# Reading a minibinder interface on a DUF3630 protein

A tyrosine, with its broad ring and hydrogen-bonding hydroxyl, sits on a helix near the end of the target, a DUF3630 family protein from Shewanella. The binder facing it is a helical miniprotein of 70 residues. All structures here are computed models, and the binding outcomes are predictions drawn from them, not measurements.

Target sequence: MTIHWPLLLKAANDKQLMLLDSQEDWLAERDHLKAEALTLIDSQGISYHCQGGVILASGKQIPLSEVVLWVSDYACQNGHFCSAKIGADSLAQLFEMVRYLEAQ

Starting binder: SREEEKEEKKERVKKRLKEYALFLIGNKQYPLVQQFDELLERLAKADADEVEKIEKEGEKIMEEYNKLNN

The predicted pose of the binder on its target:
Amino acid sequence: MTIHWPLLLKAANDKQLMLLDSQEDWLAERDHLKAEALTLIDSQGISYHCQGGVILASGKQIPLSEVVLWVSDYACQNGHFCSAKIGADSLAQLFEMVRYLEAQ
Amino acid sequence: SREEEKEEKKERVKKRLKEYALFLIGNKQYPLVQQFDELLERLAKADADEVEKIEKEGEKIMEEYNKLNN
């Protein structure tokens, strides 16, 4: 199994997103993340879940429109703007948006 | 207090600039996104007068974008 970094990580129980650039970043965050449902999508759109600190392919196709909603919800949580006007034609644009929201 | 009001405005401007940048990323306007990167960098060190200046610069960028794309 080859992960096409970066990975976008979504926690199922809140609107929090995290962009991981490498396996090193994942290992640094692994112990801090809860063992509950995590959804991850790589730069090529392959989805994963996590069990026992191990990233496993899920085989689930996540449509781009769903990832747009994830980013919109994350932006609303972090920016107090809750706009459905966020649109994208690619995951790369959505990943860049998350990176922008994470920047201080 | 006035100090709290200043910080609240700075935070509002920051969020608005980020919102504009997200919109521009969605429209693949990366040279303009770079201008917002610079505005956000300046905002981090800004006093109240500079915050006002930065806000106006961001609005001007969006006004010019809208003229060219409408």
């Amino acid at each position: 199994m080859t992960i096409h970094w970066p990975l976008l990580l979504k926690a199922a129980n809140d609107k929090q997103l995290m962009l991981l650039d490498s396996q090193e970043d994942w290992l640094a965050e692994r112990d801090h993340l809860k063992a509950e449902a995590l959804t991850l999508i790589d730069s090529q759109g392959i989805s994963y879940h996590c069990q026992g600190g191990v990233i496993l392919a899920s085989g689930k196709q996540i449509p781009l429109s769903e990832v747009v909603l994830w980013v919109s919800d994350y932006a609303c949580q972090n920016g107090h703007f809750c706009s459905a006007k966020i649109g994208a034609d690619s995951l790369a644009q959505l990943f860049e948006m998350v990176r922008y929201l994470e920047a201080q | 207090s006035r100090e709290e009001e200043k910080e609240e405005k700075k935070e509002r401007v920051k969020k608005r600039l980020k919102e504009y940048a997200l919109f521009l990323i969605g429209n693949k306007q990366y040279p303009l996104v770079q201008q917002f990167d610079e505005l956000l960098e300046r905002l981090a060190k800004a006093d109240a007068d500079e915050v006002e200046k930065i806000e106006k610069e961001g609005e001007k960028i969006m006004e010019e974008y809208n003229k060219l794309n409408n």

Every mutation is in the binder. Each variant is built from and compared with the reference, the best design so far.

## Leu22 to Phe

Leu22, on the binder's first helix, lies against target Phe81, Met97 and Leu101. Is binding better with Phe here, or not?

Prediction: Not. It's worse. The model cannot place this variant with confidence, so its contacts are unknown. A rigid ring may be too bulky for the space leucine fills.

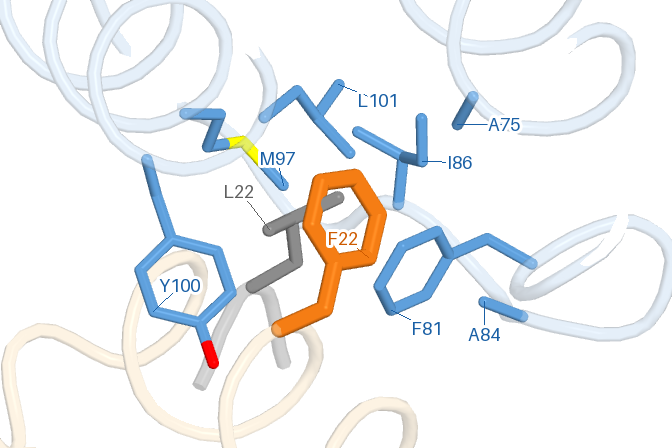
Leu22 to Phe near target Phe81, Met97 and Leu101, with the old side chain gray, the new one orange and target residues blue. Throughout, dashed lines are the polar contacts of just the one model drawn; the description keeps to bonds found in a majority of the models.

## Val51 to Ile

Val51, on the third helix, makes no lasting contact with the target. Does the Ile variant represent an improvement in binding?

Prediction: No; binding is about the same. Ile51 also stays clear of the target, so its extra carbon presumably has nothing to offer the interface.

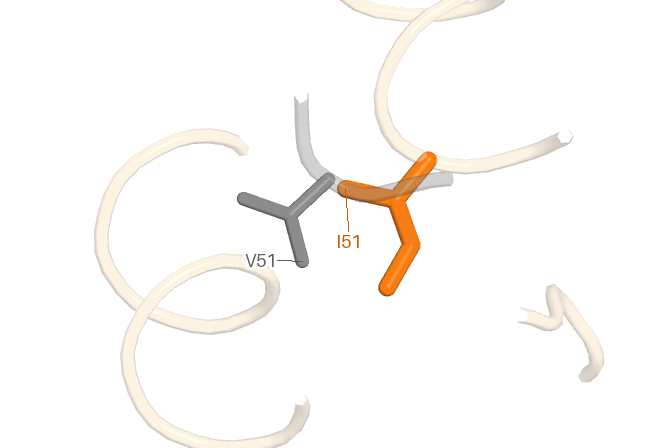
Val51 to Ile, with no target residue near enough to draw.

## Ile25 to Glu

Ile25, on the first helix, rests against target Gln93, Glu96, Met97 and Tyr100, and its backbone hydrogen-bonds to Gln93. What would you expect from Glu here?

Prediction: Expect much weaker binding. No reliable bound arrangement emerges. Glutamate would put a negative charge against nonpolar surface and beside target Glu96, both probably costly.

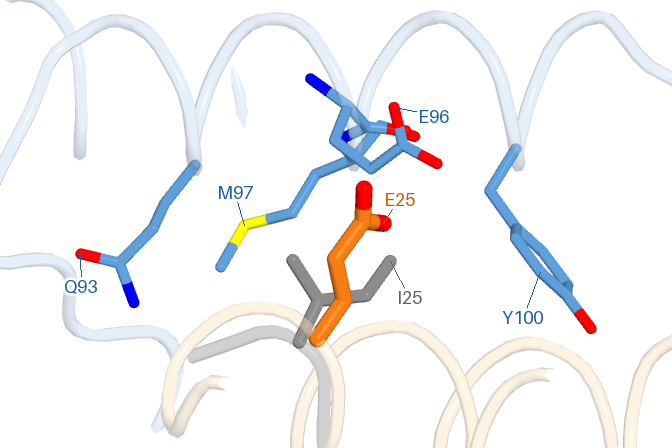
Ile25 to Glu, overlaid on the earlier design's pose, with target Gln93, Glu96, Met97 and Tyr100.

## Leu22 to Tyr

Tyrosine replaces the leucine that touches target Phe81, Met97 and Leu101. Keep or toss?

Prediction: Toss; binding worsens. The variant's placement is uncertain. Since Phe also fares worse, the ring is a likelier problem than the hydroxyl.

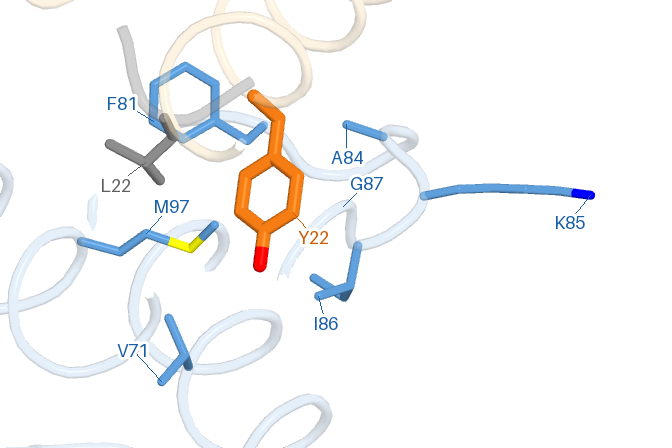
Leu22 to Tyr near target Phe81, Ile86 and Met97.

## Asp37 to Glu

Asp37, on the second helix, leans on target Tyr100 and hydrogen-bonds to it through both side chain and backbone. Does binding survive the change to Glu intact?

Prediction: No, it weakens. The model settles on no dependable complex. The charge is unchanged, so the added length may carry the hydrogen-bonding group out of position.

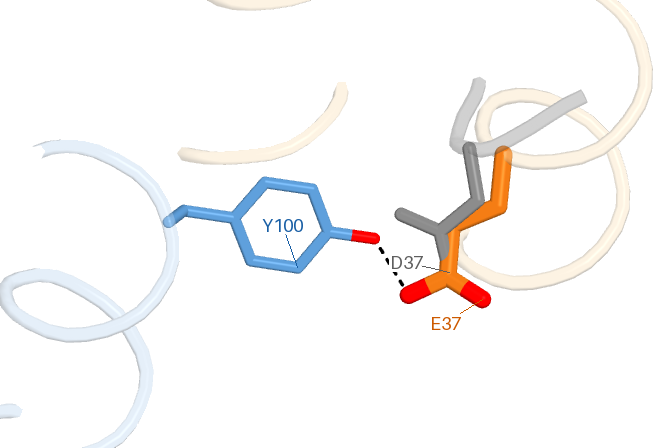
Asp37 to Glu beside target Tyr100.

## Val33 to Thr

Val33, also on the second helix, touches target Tyr100. Is binding better with Thr, or not?

Prediction: Not. It's worse. The bound position becomes unclear. Threonine has nearly valine's shape but trades a methyl for a hydroxyl, which suggests this spot beside the ring prefers nonpolar contact.

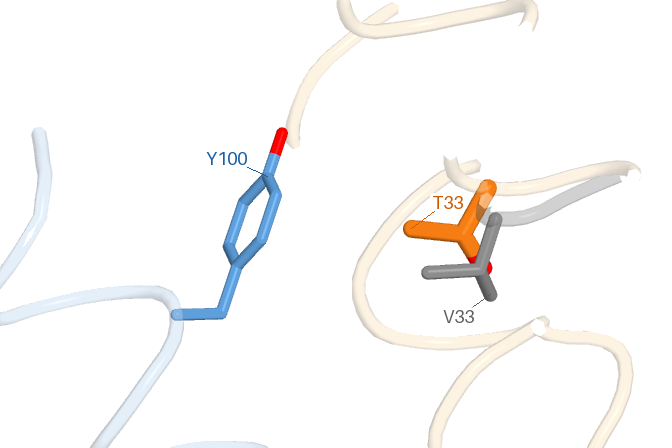
Val33 to Thr beside target Tyr100.

## Glu19 to Tyr

Glu19, on the first helix, touches Phe81 in a target loop. Does the Tyr variant represent an improvement?

Prediction: Yes, an improvement, and this variant becomes the reference. Tyr19 nestles against target Ala75, Phe81, Cys82 and Ile86 and hydrogen-bonds to the backbone of Ala84. Its ring probably suits this largely nonpolar patch, with the hydroxyl able to reach a polar partner.

Other contacts shift too. Binder Leu22 trades target Phe81 for Ile86, binder Tyr30 gains packing and a hydrogen bond with target Glu96, and binder Lys15 leaves target His80.

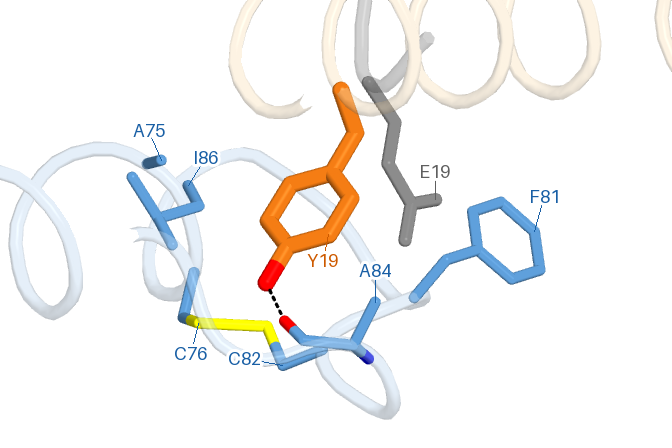
Glu19 to Tyr among target Ala75, Phe81, Cys82, Ala84 and Ile86.

## Lys14 to Thr

Lys14, on the first helix, only grazes the target's terminal Gln104. What would you expect from Thr?

Prediction: Expect roughly unchanged binding. Thr14 has no persistent target contact, so the lysine's glancing touch probably contributes little. The reference keeps Lys14.

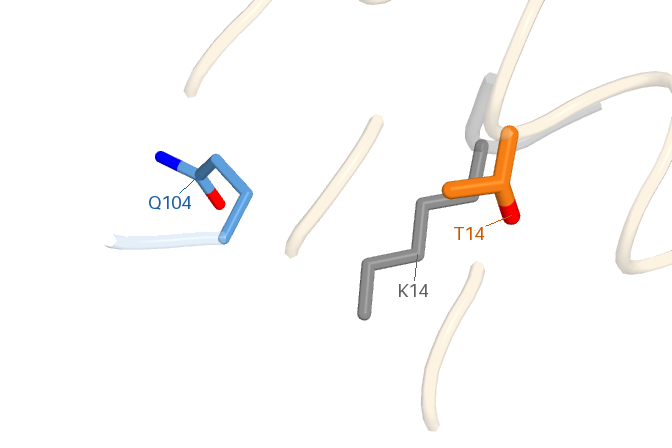
Lys14 to Thr near target Gln104.

## Ile25 to Glu, alongside Tyr19

This mutation now meets a reference carrying Tyr19. Ile25 still contacts target Gln93, Glu96, Met97 and Tyr100. Keep or toss?

Prediction: Toss; binding worsens sharply. Again no trustworthy complex forms in the model. The added contacts of Tyr19 apparently cannot offset a charge on this patch.

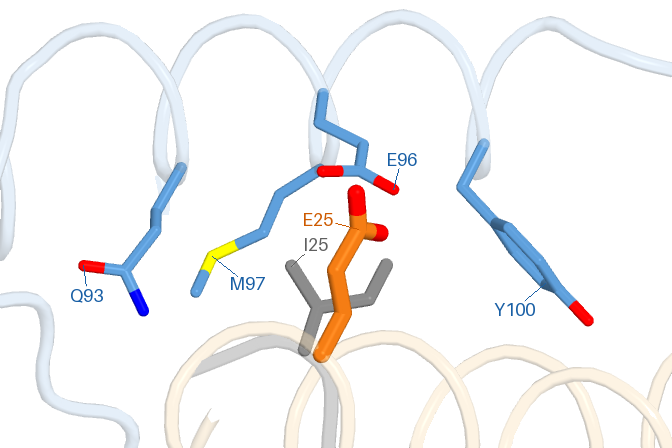
Ile25 to Glu, superimposed on the earlier design's pose, with target Gln93, Glu96, Met97 and Tyr100.

## Arg16 to Lys

Arg16, on the first helix, just brushes target Phe81. Does binding survive the change to Lys intact?

Prediction: Yes, and it improves, so Lys16 joins Tyr19 in the reference. Lys16 packs against Phe81, while binder Lys18 gains contact with target Leu101 and binder Phe23 with target Lys85. The charge stays positive, so lysine's slimmer, flexible chain may simply settle against the ring more easily.

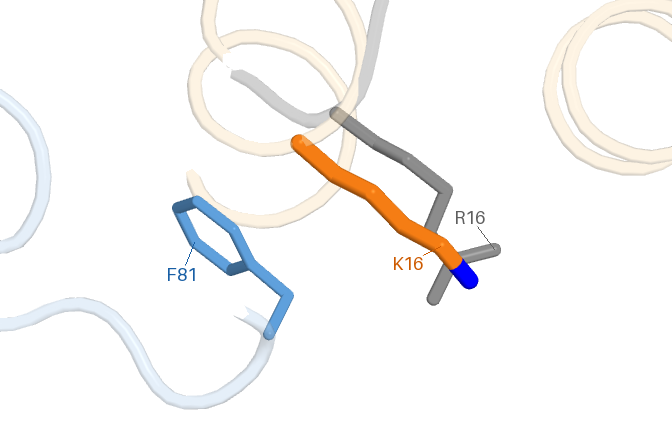
Arg16 to Lys beside target Phe81.

## Tyr19 to Asp

Tyr19 contacts target Ala75, Phe81, Cys82 and Ile86 and hydrogen-bonds to the Ala84 backbone. Is binding better with Asp, or not?

Prediction: Not. It's far worse. Asp19 instead touches and hydrogen-bonds to target His80, which binder residues 15, 18 and 22 now also contact. Binder Lys15 and Lys16 lose target Phe81, and Lys18 loses its hydrogen bond to the target's Leu101 backbone. A short, charged side chain probably cannot cover the patch that tyrosine occupies.

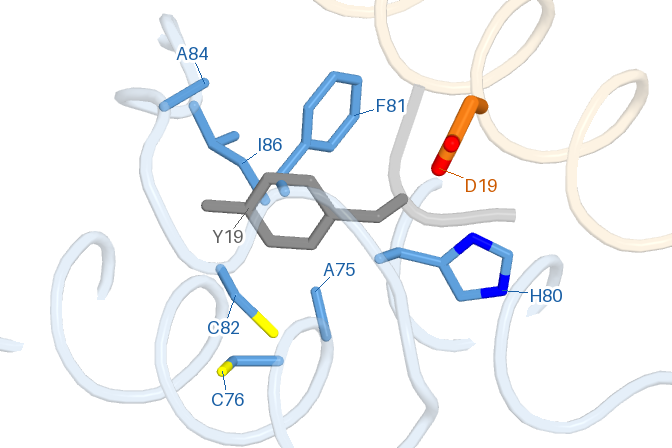
Tyr19 to Asp near target His80, Phe81, Ala84 and Ile86.

## Lys16 to Ser

Lys16 lies against target Phe81. Does the Ser variant represent an improvement?

Prediction: No, a large regression. Ser16 holds no contact with the target. Binder Lys15 also loses target Phe81, Tyr19 loses target Ala75, and Phe23 loses target Lys85. Serine seems too short to reach the ring, and its lower helix preference may add to the cost.

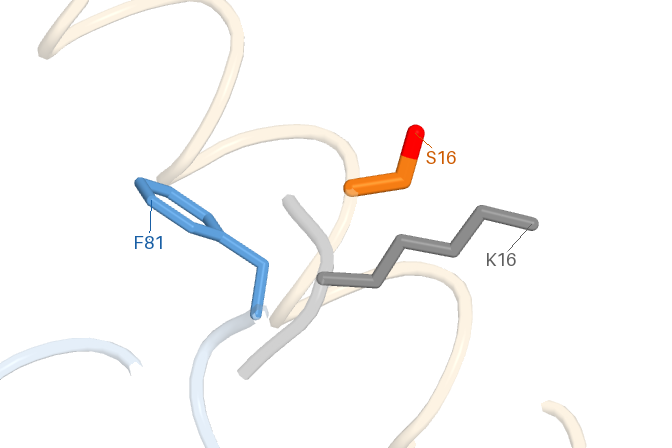
Lys16 to Ser near target Phe81.

## Ile25 to Leu

In the current reference, Ile25 packs against target Glu96, Met97 and Tyr100, with its backbone hydrogen-bonded to Gln93. What would you expect from its isomer, Leu?

Prediction: Expect much weaker binding. Leu25 keeps those packing partners but lacks the hydrogen bond. Binder Lys15 also loses target Phe81, and Lys18 stops packing against target Tyr100 and Leu101. Being nonpolar appears insufficient here: isoleucine's branch close to the backbone may help seat the helix.

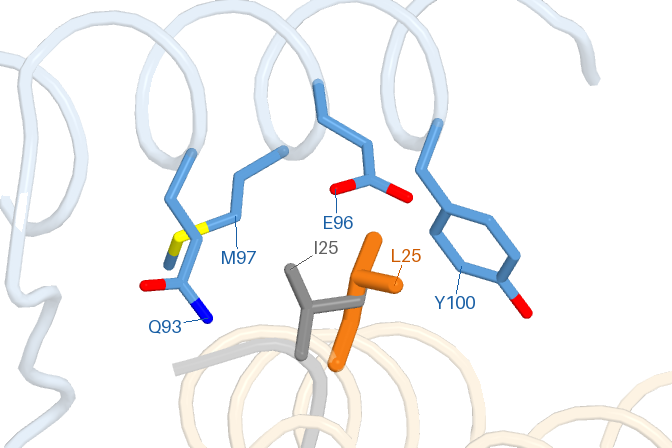
Ile25 to Leu among target Gln93, Glu96, Met97 and Tyr100.

## Leu22 to Ile

Leu22 now sits against target Ile86, Met97, Tyr100 and Leu101. The mutation moves its branch point toward the backbone. Keep or toss?

Prediction: Keep; binding improves, and Ile22 enters the reference. It touches the same residues, so the contacts alone do not explain the gain. Together with the Phe and Tyr results, it suggests a hollow that is particular about shape and suits a branched aliphatic group.

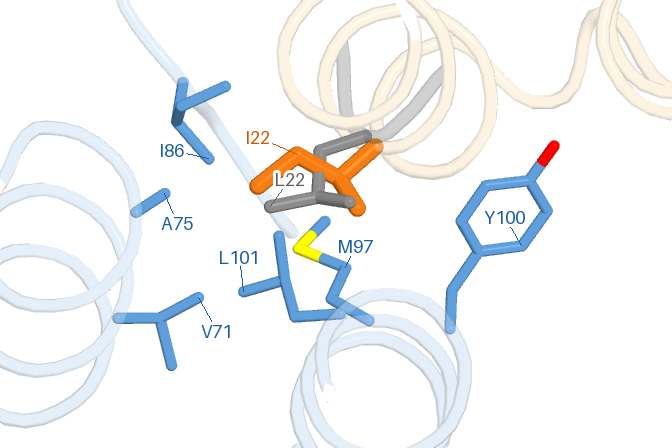
Leu22 to Ile among target Ile86, Met97, Tyr100 and Leu101.

## Lys18 to Ile

Lys18, on the first helix, packs against target Tyr100 and Leu101 and hydrogen-bonds to the backbones of Leu101 and Ala103. Does binding survive the change to Ile intact?

Prediction: Yes, essentially intact. Ile18 gives up those contacts and touches target Phe81 and Gln104. Binder Ile22 gains Phe81 as Lys15 and Lys16 lose it, and Tyr19 leaves target Ala75 but gains a hydrogen bond to the target's Lys85 backbone. Gains and losses may roughly cancel. The reference keeps Lys18.

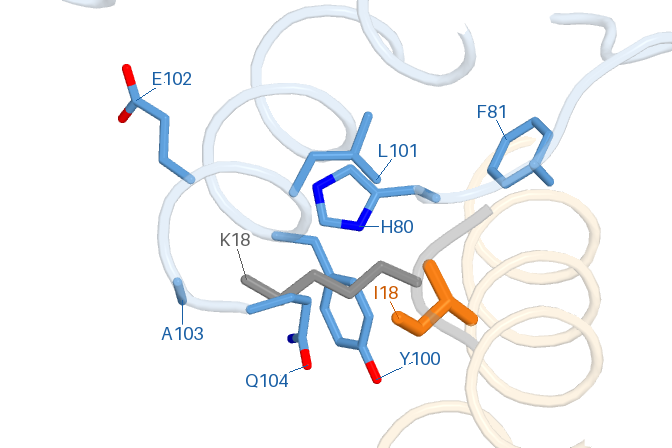
Lys18 to Ile near target Phe81, Tyr100, Leu101 and Gln104.

## Asp37 to Asn

Asp37 packs against target Tyr100 and hydrogen-bonds to it. Is binding better with neutral Asn, or not?

Prediction: Not better; about the same. Asn37 preserves both interactions. Given the result with Glu, length seems to matter more than charge here. The reference keeps Asp37.

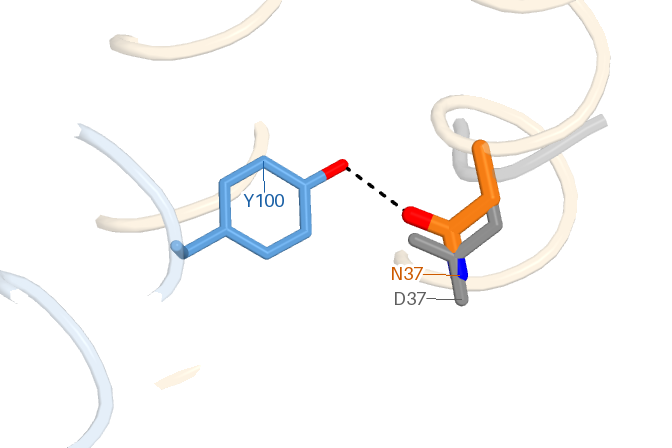
Asp37 to Asn beside target Tyr100.

## What this target wants

The best design combines Glu19 to Tyr, Arg16 to Lys and Leu22 to Ile. It is predicted to bind far better than the starting binder, with a confidently modeled interface.

Final binder: SREEEKEEKKERVKKKLKYYAIFLIGNKQYPLVQQFDELLERLAKADADEVEKIEKEGEKIMEEYNKLNN

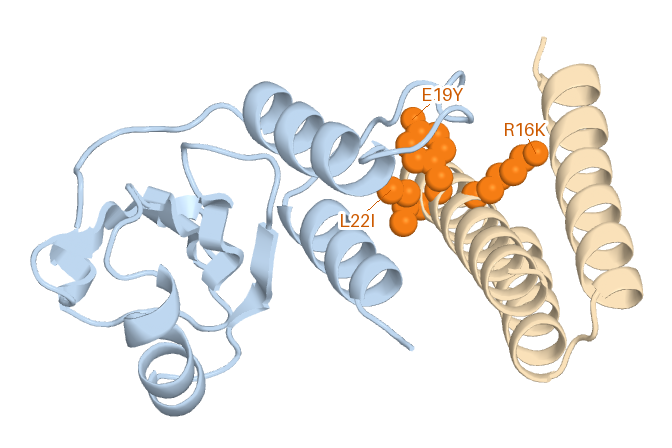
The final complex, with the target pale blue, the binder pale orange and side chains that differ from the start as orange spheres.

The predictions favor close-fitting nonpolar groups against the target helix bearing Met97, Tyr100 and Leu101. Isoleucine does best among the residues tried at binder positions 22 and 25. Around target Tyr100, they favor nonpolar Val at binder position 33 and a short hydrogen-bonding side chain, Asp or Asn, at 37.

At the target loop running from Phe81 to Ile86, they favor Tyr at binder position 19, supplying a ring and a hydrogen bond to the target backbone, and Lys at 16, lying against Phe81. The mutations tried at binder positions 14, 18 and 51 make little predicted difference.

The models argue against aromatic rings at 22, acidic residues at 19 or 25, and Ser at 16. Even conservative mutations deserve caution, since Leu at 25, Thr at 33 and Glu at 37 are all predicted to weaken binding.